User: What chemical problem does this site on the DUF2384 domain-containing protein from Pseudomonadota pose?

Advisor: It mixes greasy helical side chains, charged residues and a loop with exposed backbone, so a binder must cover hydrophobic surface while accommodating polar groups. The structures and outcomes discussed here are a model's predictions, not laboratory measurements.

User: The target is MKREQQAGVLVSFARSGVMAHDAVMKGVPGRALTSIWESARGTLPADSILKAIGVSARTAHRIKTEPDKPLDARTTDGIYRLESVRALAKEVLGTAVAANEWLNTEAMGLEFRKPIDLVSTSPGAEAVKTLLQRMKYGVYA

The starting 64-residue minibinder is MRSREGLIEFFKKLIRENKVLPMAEFELRKLLREAIESGGEDDPEDREFRRQIRRLIRMVRERL

Predicted structure:
């Protein structure tokens, strides 16, 4: 299993809430955070990503020095929440770049909040996913 | 950004920046539907607002 894909494997198991729970409790390696930063470079500010995950800048720095160390369940849950939103946004908007740009853009359907700023809580992340699903299925033939 | 003028300016900015246009079209069509449902057919202010929204949708589609 490639280390760069640990967060992606976590999201791919999201079909079952029980499976996602178990994966979050196992934790992802600290390098999962670095991978998110690399994939979002130039489109999502780093501090927005940290707020969405629930990690301080100080904690993020420490995580970078221990890339193989499993993160605790709380931090892994934040990564799962962010990455599940990003995966859906990529599916709906077509590219990772478009998804990240939209996450950093105020949306009328989110009371003019940036989607990335709502991902810090479960209800906020659900609101973002609901808007994306409405766009995906509200435009049917 | 709750005023009609503010909503129009919000979408004008998105169109000008040429970003997230498919989501902007989706939201503009939702706004148009809401304006039709809540506005008066003969009210000149409501008609002008709907015209502005339709114009923005046309601008987005021309760029897609």
């Amino acid at each position: 299993m490639k280390r760069e894909q640990q967060a992606g494997v976590l999201v791919s198991f999201a079909r079952s809430g029980v499976m996602a729970h178990d994966a979050v409790m196992k934790g992802v390696p600290g390098r999962a955070l670095t991978s998110i930063w690399e994939s979002a470079r130039g489109t999502l500010p780093a501090d927005s990503i940290l707020k969405a995950i629930g990690v301080s800048a100080r904690t993020a720095h420490r995580i970078k020095t221990e890339p193989d160390k499993p993160l605790d369940a709380r931090t892994t849950d934040g990564i799962y929440r962010l990455e599940s939103v990003r995966a859906l946004a990529k599916e709906v908007l077509g590219t990772a770049v478009a998804a990240n740009e939209w996450l950093n853009t105020e949306a009328m359907g989110l009371e003019f909040r940036k989607p990335i700023d709502l991902v810090s809580t479960s209800p906020g992340a659900e609101a973002v996913k609901t808007l994306l699903q409405r766009m995906k299925y509200g435009v049917y033939a | 950004m709750r005023s009609r003028e503010g909503l129009i300016e919000f979408f004008k900015k998105l169109i000008r920046e040429n970003k997230v246009l498919p989501m902007a079209e989706f939201e503009l069509r939702k706004l148009l539907r809401e304006a039709i449902e809540s506005g008066g057919e003969d009210d000149p202010e409501d008609r002008e607002f709907r015209r502005q929204i339709r114009r923005l949708i046309r601008m987005v589609r021309e760029r897609l």

How do they meet?

Advisor: The binder's first helix sets Leu7, Phe10 and Phe11 against the target loop spanning Glu106 to Phe112. Val20, in a binder loop, meets the target's Glu101 and Trp102. The binder's second helix contributes Met23, Phe26, Glu27 and Leu31.

User: True or false: K19R/F26R strengthens binding.

Advisor: False; predicted binding is far weaker, with no reliable placement. Binder Lys19 only grazes the target's Glu101, but Phe26 lies against its Arg134 and Met135. Replacing that ring with a positive charge beside Arg134 may be costly, though neither change is tested alone.

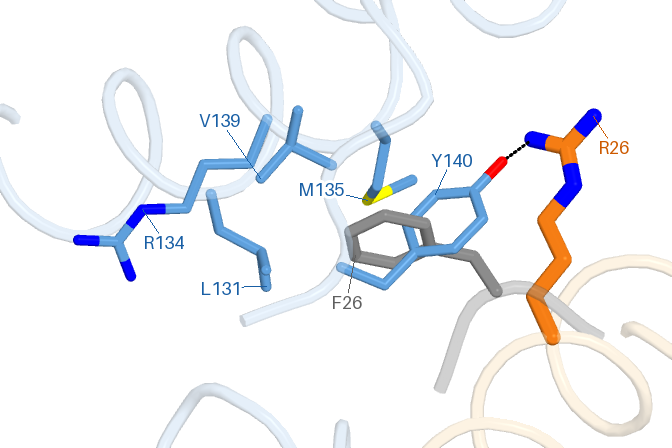
F26R near target Arg134 and Met135, with the old side chain gray, the new one orange and target residues blue. Here and below, any dashes link polar atoms that lie close in one sampled model; only those that persist from model to model count as bonds in the text.

User: Does F10E/M23P bind more tightly or more loosely?

Advisor: Much more loosely, the model predicts, and the pose becomes uncertain. Binder Phe10 contacts target Glu106 and Phe112, while Met23 nestles against target Trp102, Leu131 and Met135. Glutamate could repel Glu106, and proline could distort the second helix.

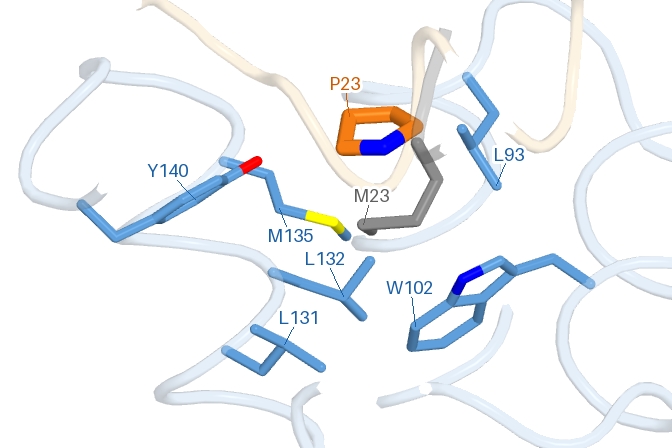
M23P among target Trp102, Leu131 and Met135.

User: Does F10Y/E27Y improve binding?

Advisor: No, predicted binding is far worse, without a dependable pose. Binder Glu27 hydrogen-bonds to the backbone of target Met108 and Gly109, a role that bulky tyrosine probably cannot fill. The hydroxyl added to Phe10 may also contribute.

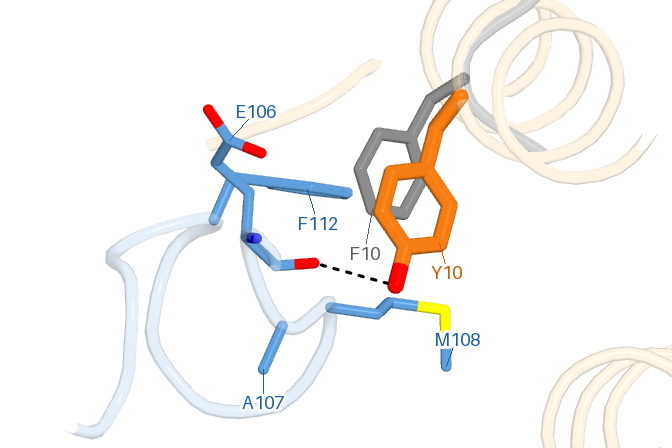
F10Y beside target Glu106 and Phe112.

User: In which direction does F26G push binding?

Advisor: Sharply downward in the prediction. The binder loses the ring's contact with target Arg134 and Met135, and glycine merely brushes target Tyr140. The pose shifts: binder Lys30 reaches Tyr140, while Met23 leaves target Leu131. The ring appears to seat this helix, which glycine may also loosen.

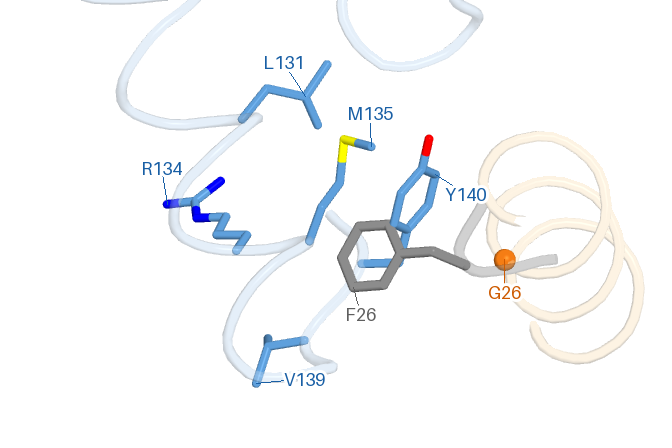
F26G near target Arg134, Met135 and Tyr140.

User: How would F10Y/F11Y change engagement?

Advisor: It greatly weakens modelled engagement. Binder Tyr10 keeps its neighbors and adds a hydrogen bond to the backbone of target Glu106, but Tyr11 largely loses Phe11's contact with target Met108. Hydroxyls may be poorly accommodated here despite the new bond.

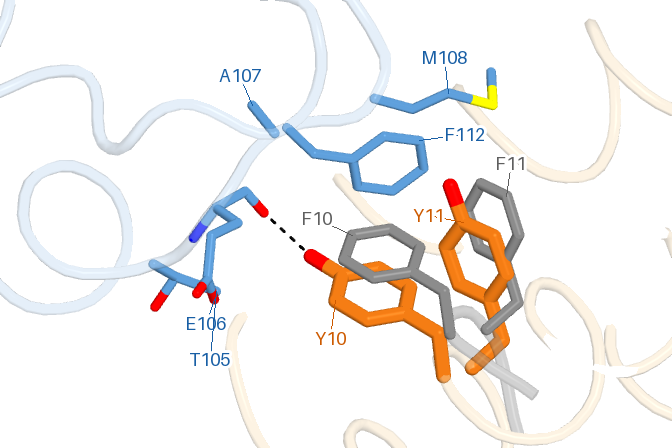
F10Y/F11Y beside target Glu106, Met108 and Phe112.

User: True or false: R2K/L14Q strengthens binding.

Advisor: True, predicted binding improves, and this becomes the working design. Near the binder's N-terminus, Lys2 rests on target Phe112, where arginine had no steady contact. In the first helix, Leu14 only skimmed target Thr105, whereas Gln14 hydrogen-bonds to the Glu106 backbone. Binder Phe10, Lys19 and Val20 also gain target Ala107, Thr105 and Leu93, respectively. Either change could be responsible.

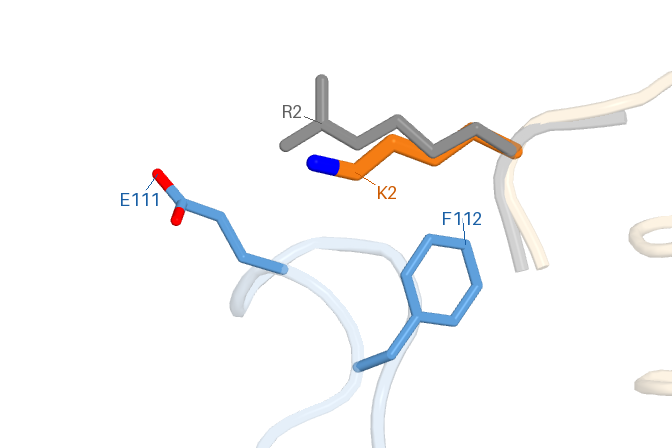
R2K near target Glu111 and Phe112.

User: Is Q14R/S38T tighter or looser than that working design?

Advisor: Neither; it is expected to bind about as well, so it is not kept. Binder Arg14 retains the bond to target Glu106 and adds contact with Thr105, perhaps offsetting contacts lost by binder Phe10, Lys19 and Met23. Binder position 38 has no steady contact either way.

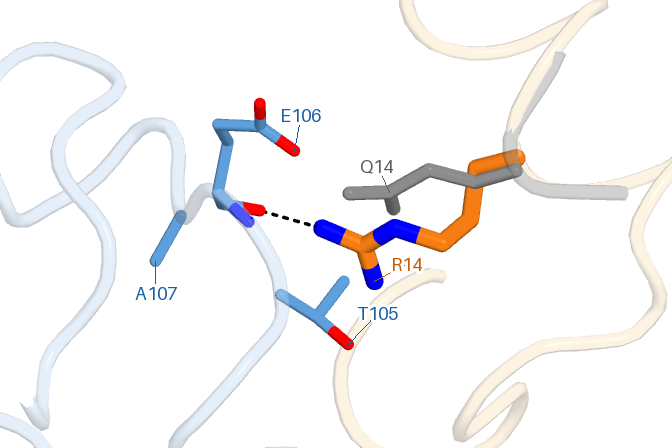
Q14R beside target Thr105 and Glu106.

User: Does F10V/V20L improve binding?

Advisor: No, computed binding is much worse. Binder Val10 scarcely reaches target Phe112 and gives up Glu106 and Ala107. Leu20 trades target Leu93 for Thr105, and binder Gln14 loses its hydrogen bond. Losing the ring, crowding the binder's loop, or both could explain this.

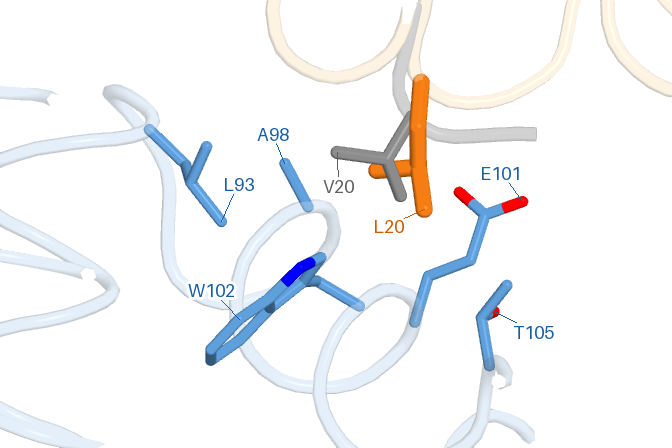
V20L near target Leu93, Glu101, Trp102 and Thr105.

User: Which way does F10W/Q14E push binding?

Advisor: Steeply downward, by prediction. Binder Trp10 keeps the old contacts and adds target Met108, but Glu14 loses the bond to the target's Glu106 backbone. Unlike glutamine, glutamate has no side-chain hydrogen to donate, and it may repel Glu106. The larger ring could also fit poorly.

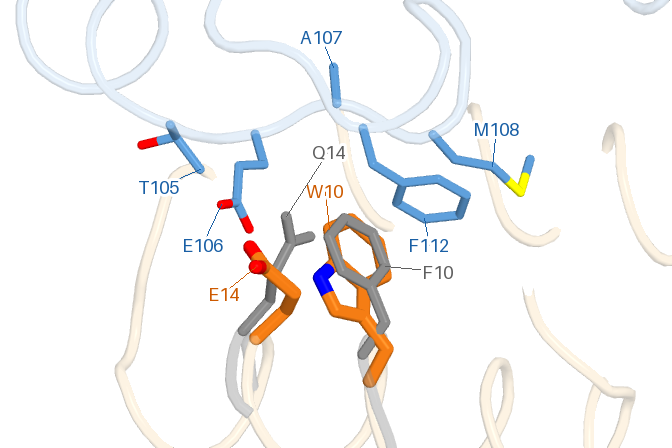
F10W/Q14E beside target Thr105, Glu106, Met108 and Phe112.

User: How would L7W change engagement?

Advisor: Modelled engagement weakens greatly. Tryptophan touches target Phe112 just as leucine does, while binder Lys30 gains target Met108 and binder Arg33 loses target Tyr140. These contacts do not explain so large a drop, though excess bulk might.

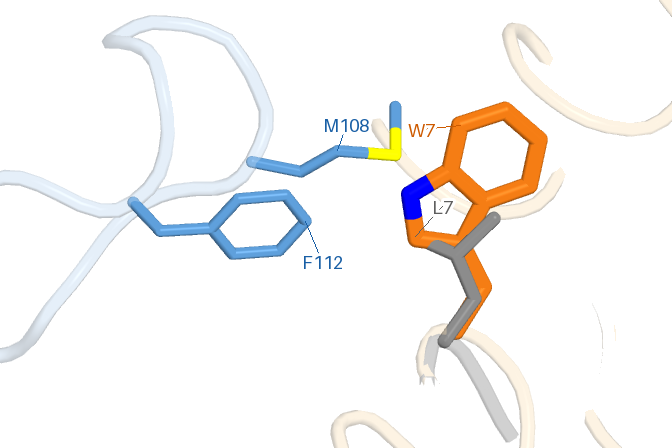
L7W near target Met108 and Phe112.

User: True or false: Q14Y/L31I strengthens binding.

Advisor: False; predicted binding gets much weaker. Binder Tyr14 leans on target Thr105 instead of bonding to Glu106, while Ile31 still meets target Met108. Binder Phe10 and Glu27 lose target Ala107, and Met23 loses target Leu131. Either the ring or isoleucine's branching may disturb the fit.

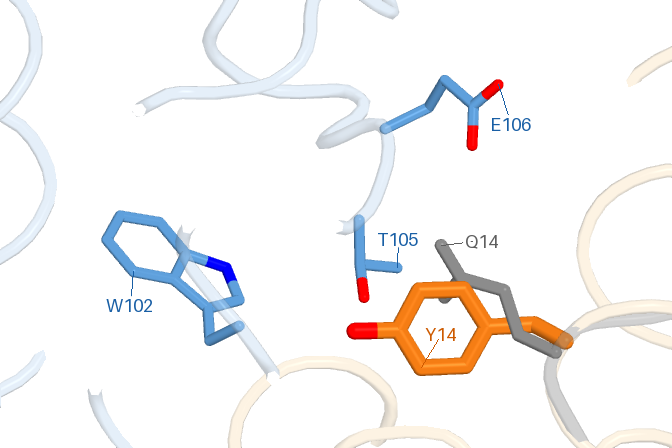
Q14Y near target Trp102, Thr105 and Glu106.

User: Does F10N bind more tightly or more loosely?

Advisor: Far more loosely in the model, which finds no trustworthy pose. Small, polar asparagine presumably cannot replace the binder ring's broad contact with target Glu106, Ala107 and Phe112. Made alone, this change points directly to the importance of Phe10.

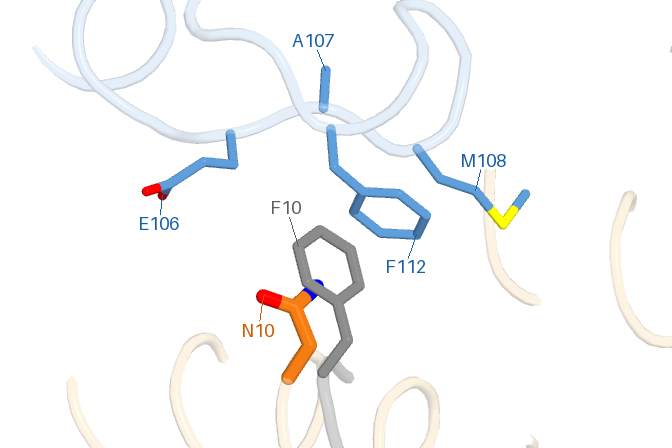
F10N near target Glu106, Ala107 and Phe112.

User: Does V20A improve binding?

Advisor: Yes, predicted binding improves, and the change joins the working design. Binder Ala20 gives up target Leu93, keeps Trp102, gains Thr105 and hydrogen-bonds through its backbone to Glu101. The smaller side chain probably lets the loop settle closer. Binder Gln14 swaps its hydrogen bond for contact with Thr105, so that bond seems dispensable. Binder Lys19 and Phe26 lose target Thr105 and Tyr140, respectively.

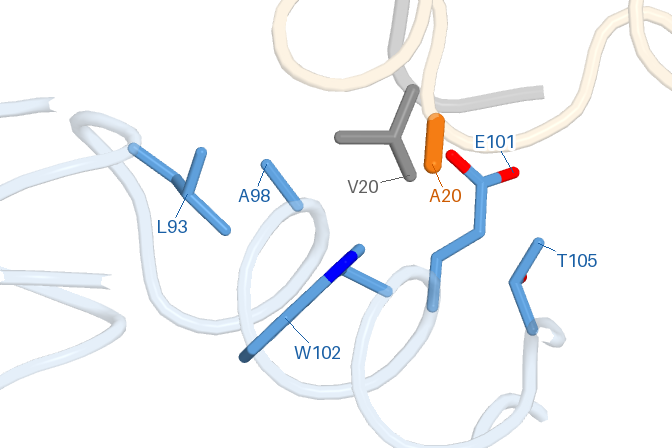
V20A near target Glu101, Trp102 and Thr105.

User: In which direction does S38T alone push binding?

Advisor: Nowhere; the prediction stays about level, and the change is not kept. This position in the binder's second helix still makes no steady contact. Binder Phe26 gains target Val139 and Tyr140, and binder Arg29 gains Tyr140, without evident benefit.

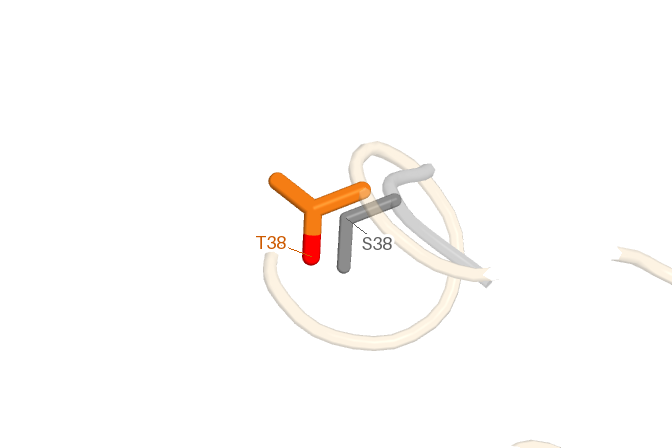
S38T, with no target residue close enough to be drawn.

User: How would M1S change engagement?

Advisor: Computed engagement is essentially unchanged, so the working design stands. Neither side chain at the binder's tip holds a steady contact, and binder Phe26 regaining target Tyr140 makes no clear difference.

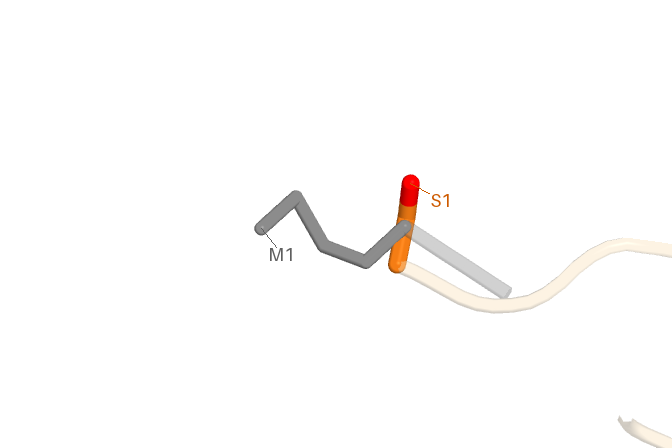
M1S, with no target residue close enough to be drawn.

User: True or false: F10M/E27L strengthens binding.

Advisor: False; predicted binding is far weaker and the placement unreliable. Methionine lacks the flat face that binder Phe10 presents to the target loop, and leucine cannot make Glu27's side-chain bonds to target Met108 and Gly109. Both losses may matter.

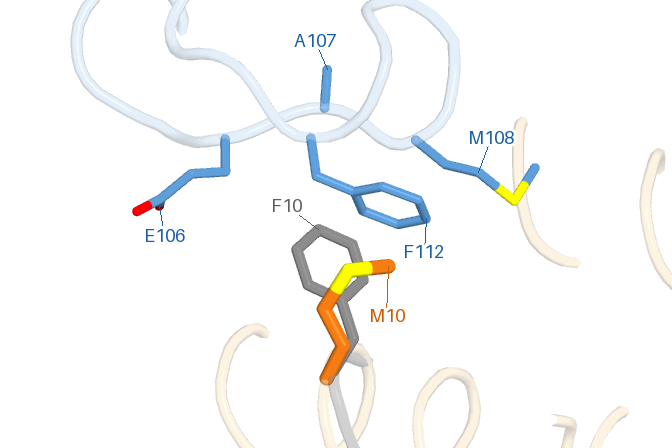
F10M near target Glu106, Ala107 and Phe112, with the variant laid onto the earlier design's pose.

User: Is K19R/E27I tighter or looser?

Advisor: Much looser by prediction, again without a settled pose. Binder Lys19 only brushes target Glu101 and Thr105, so losing Glu27's hydrogen bonds is the likelier cause, though K19R is never tested alone.

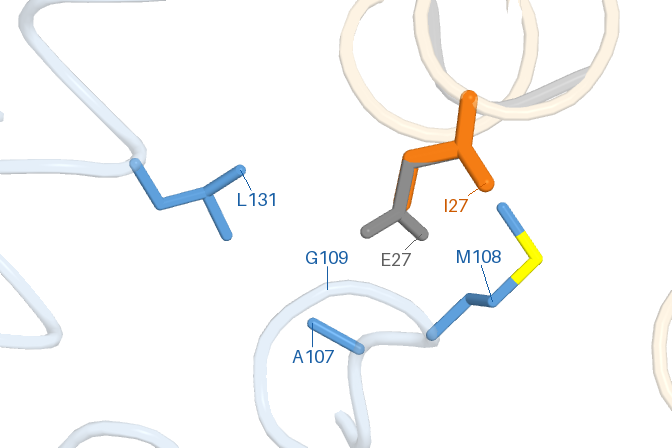
E27I near target Ala107, Met108 and Gly109, with the variant laid onto the earlier design's pose.

User: Which design is best overall?

Advisor: The one carrying R2K/L14Q/V20A, which has a confidently modelled interface and is predicted to bind far better than the start.

Its sequence is MKSREGLIEFFKKQIRENKALPMAEFELRKLLREAIESGGEDDPEDREFRRQIRRLIRMVRERL

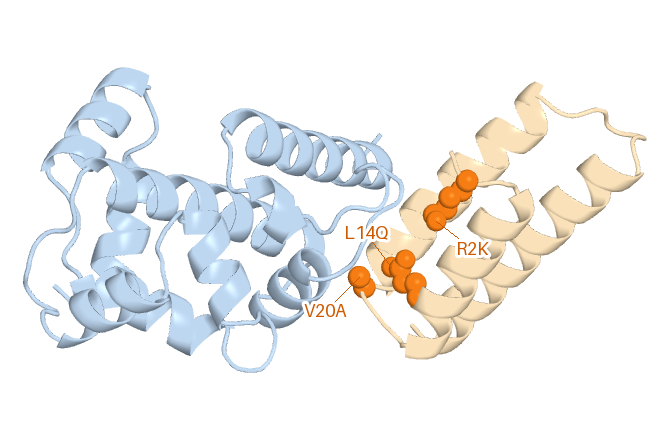
The whole final complex, with the target pale blue, the binder pale orange and side chains differing from the start as orange spheres.

User: What does this target want from a binder?

Advisor: The predictions favor hydrophobic side chains of closely matched size. Against the target loop, that means binder Leu7 and Phe10 at Phe112, and Phe11 and Leu31 at Met108. Against the target helices, it means binder Met23 at Trp102, Leu131 and Met135, and Phe26 at Arg134 and Met135. Evidence is most direct for positions 7, 10 and 26.

They also favor binder Glu27 bonding to the target loop's backbone, though it is only changed in pairs, and a small Ala20 whose backbone reaches target Glu101. Binder Lys2 and Gln14 help as a pair, and arginine seems tolerated at 14. Positions 1 and 38 matter little in these variants.

The predictions argue against enlarging Leu7, removing either the Phe10 or Phe26 ring, or replacing Glu27 with a hydrophobic residue. Extra contacts alone do not ensure better predicted binding.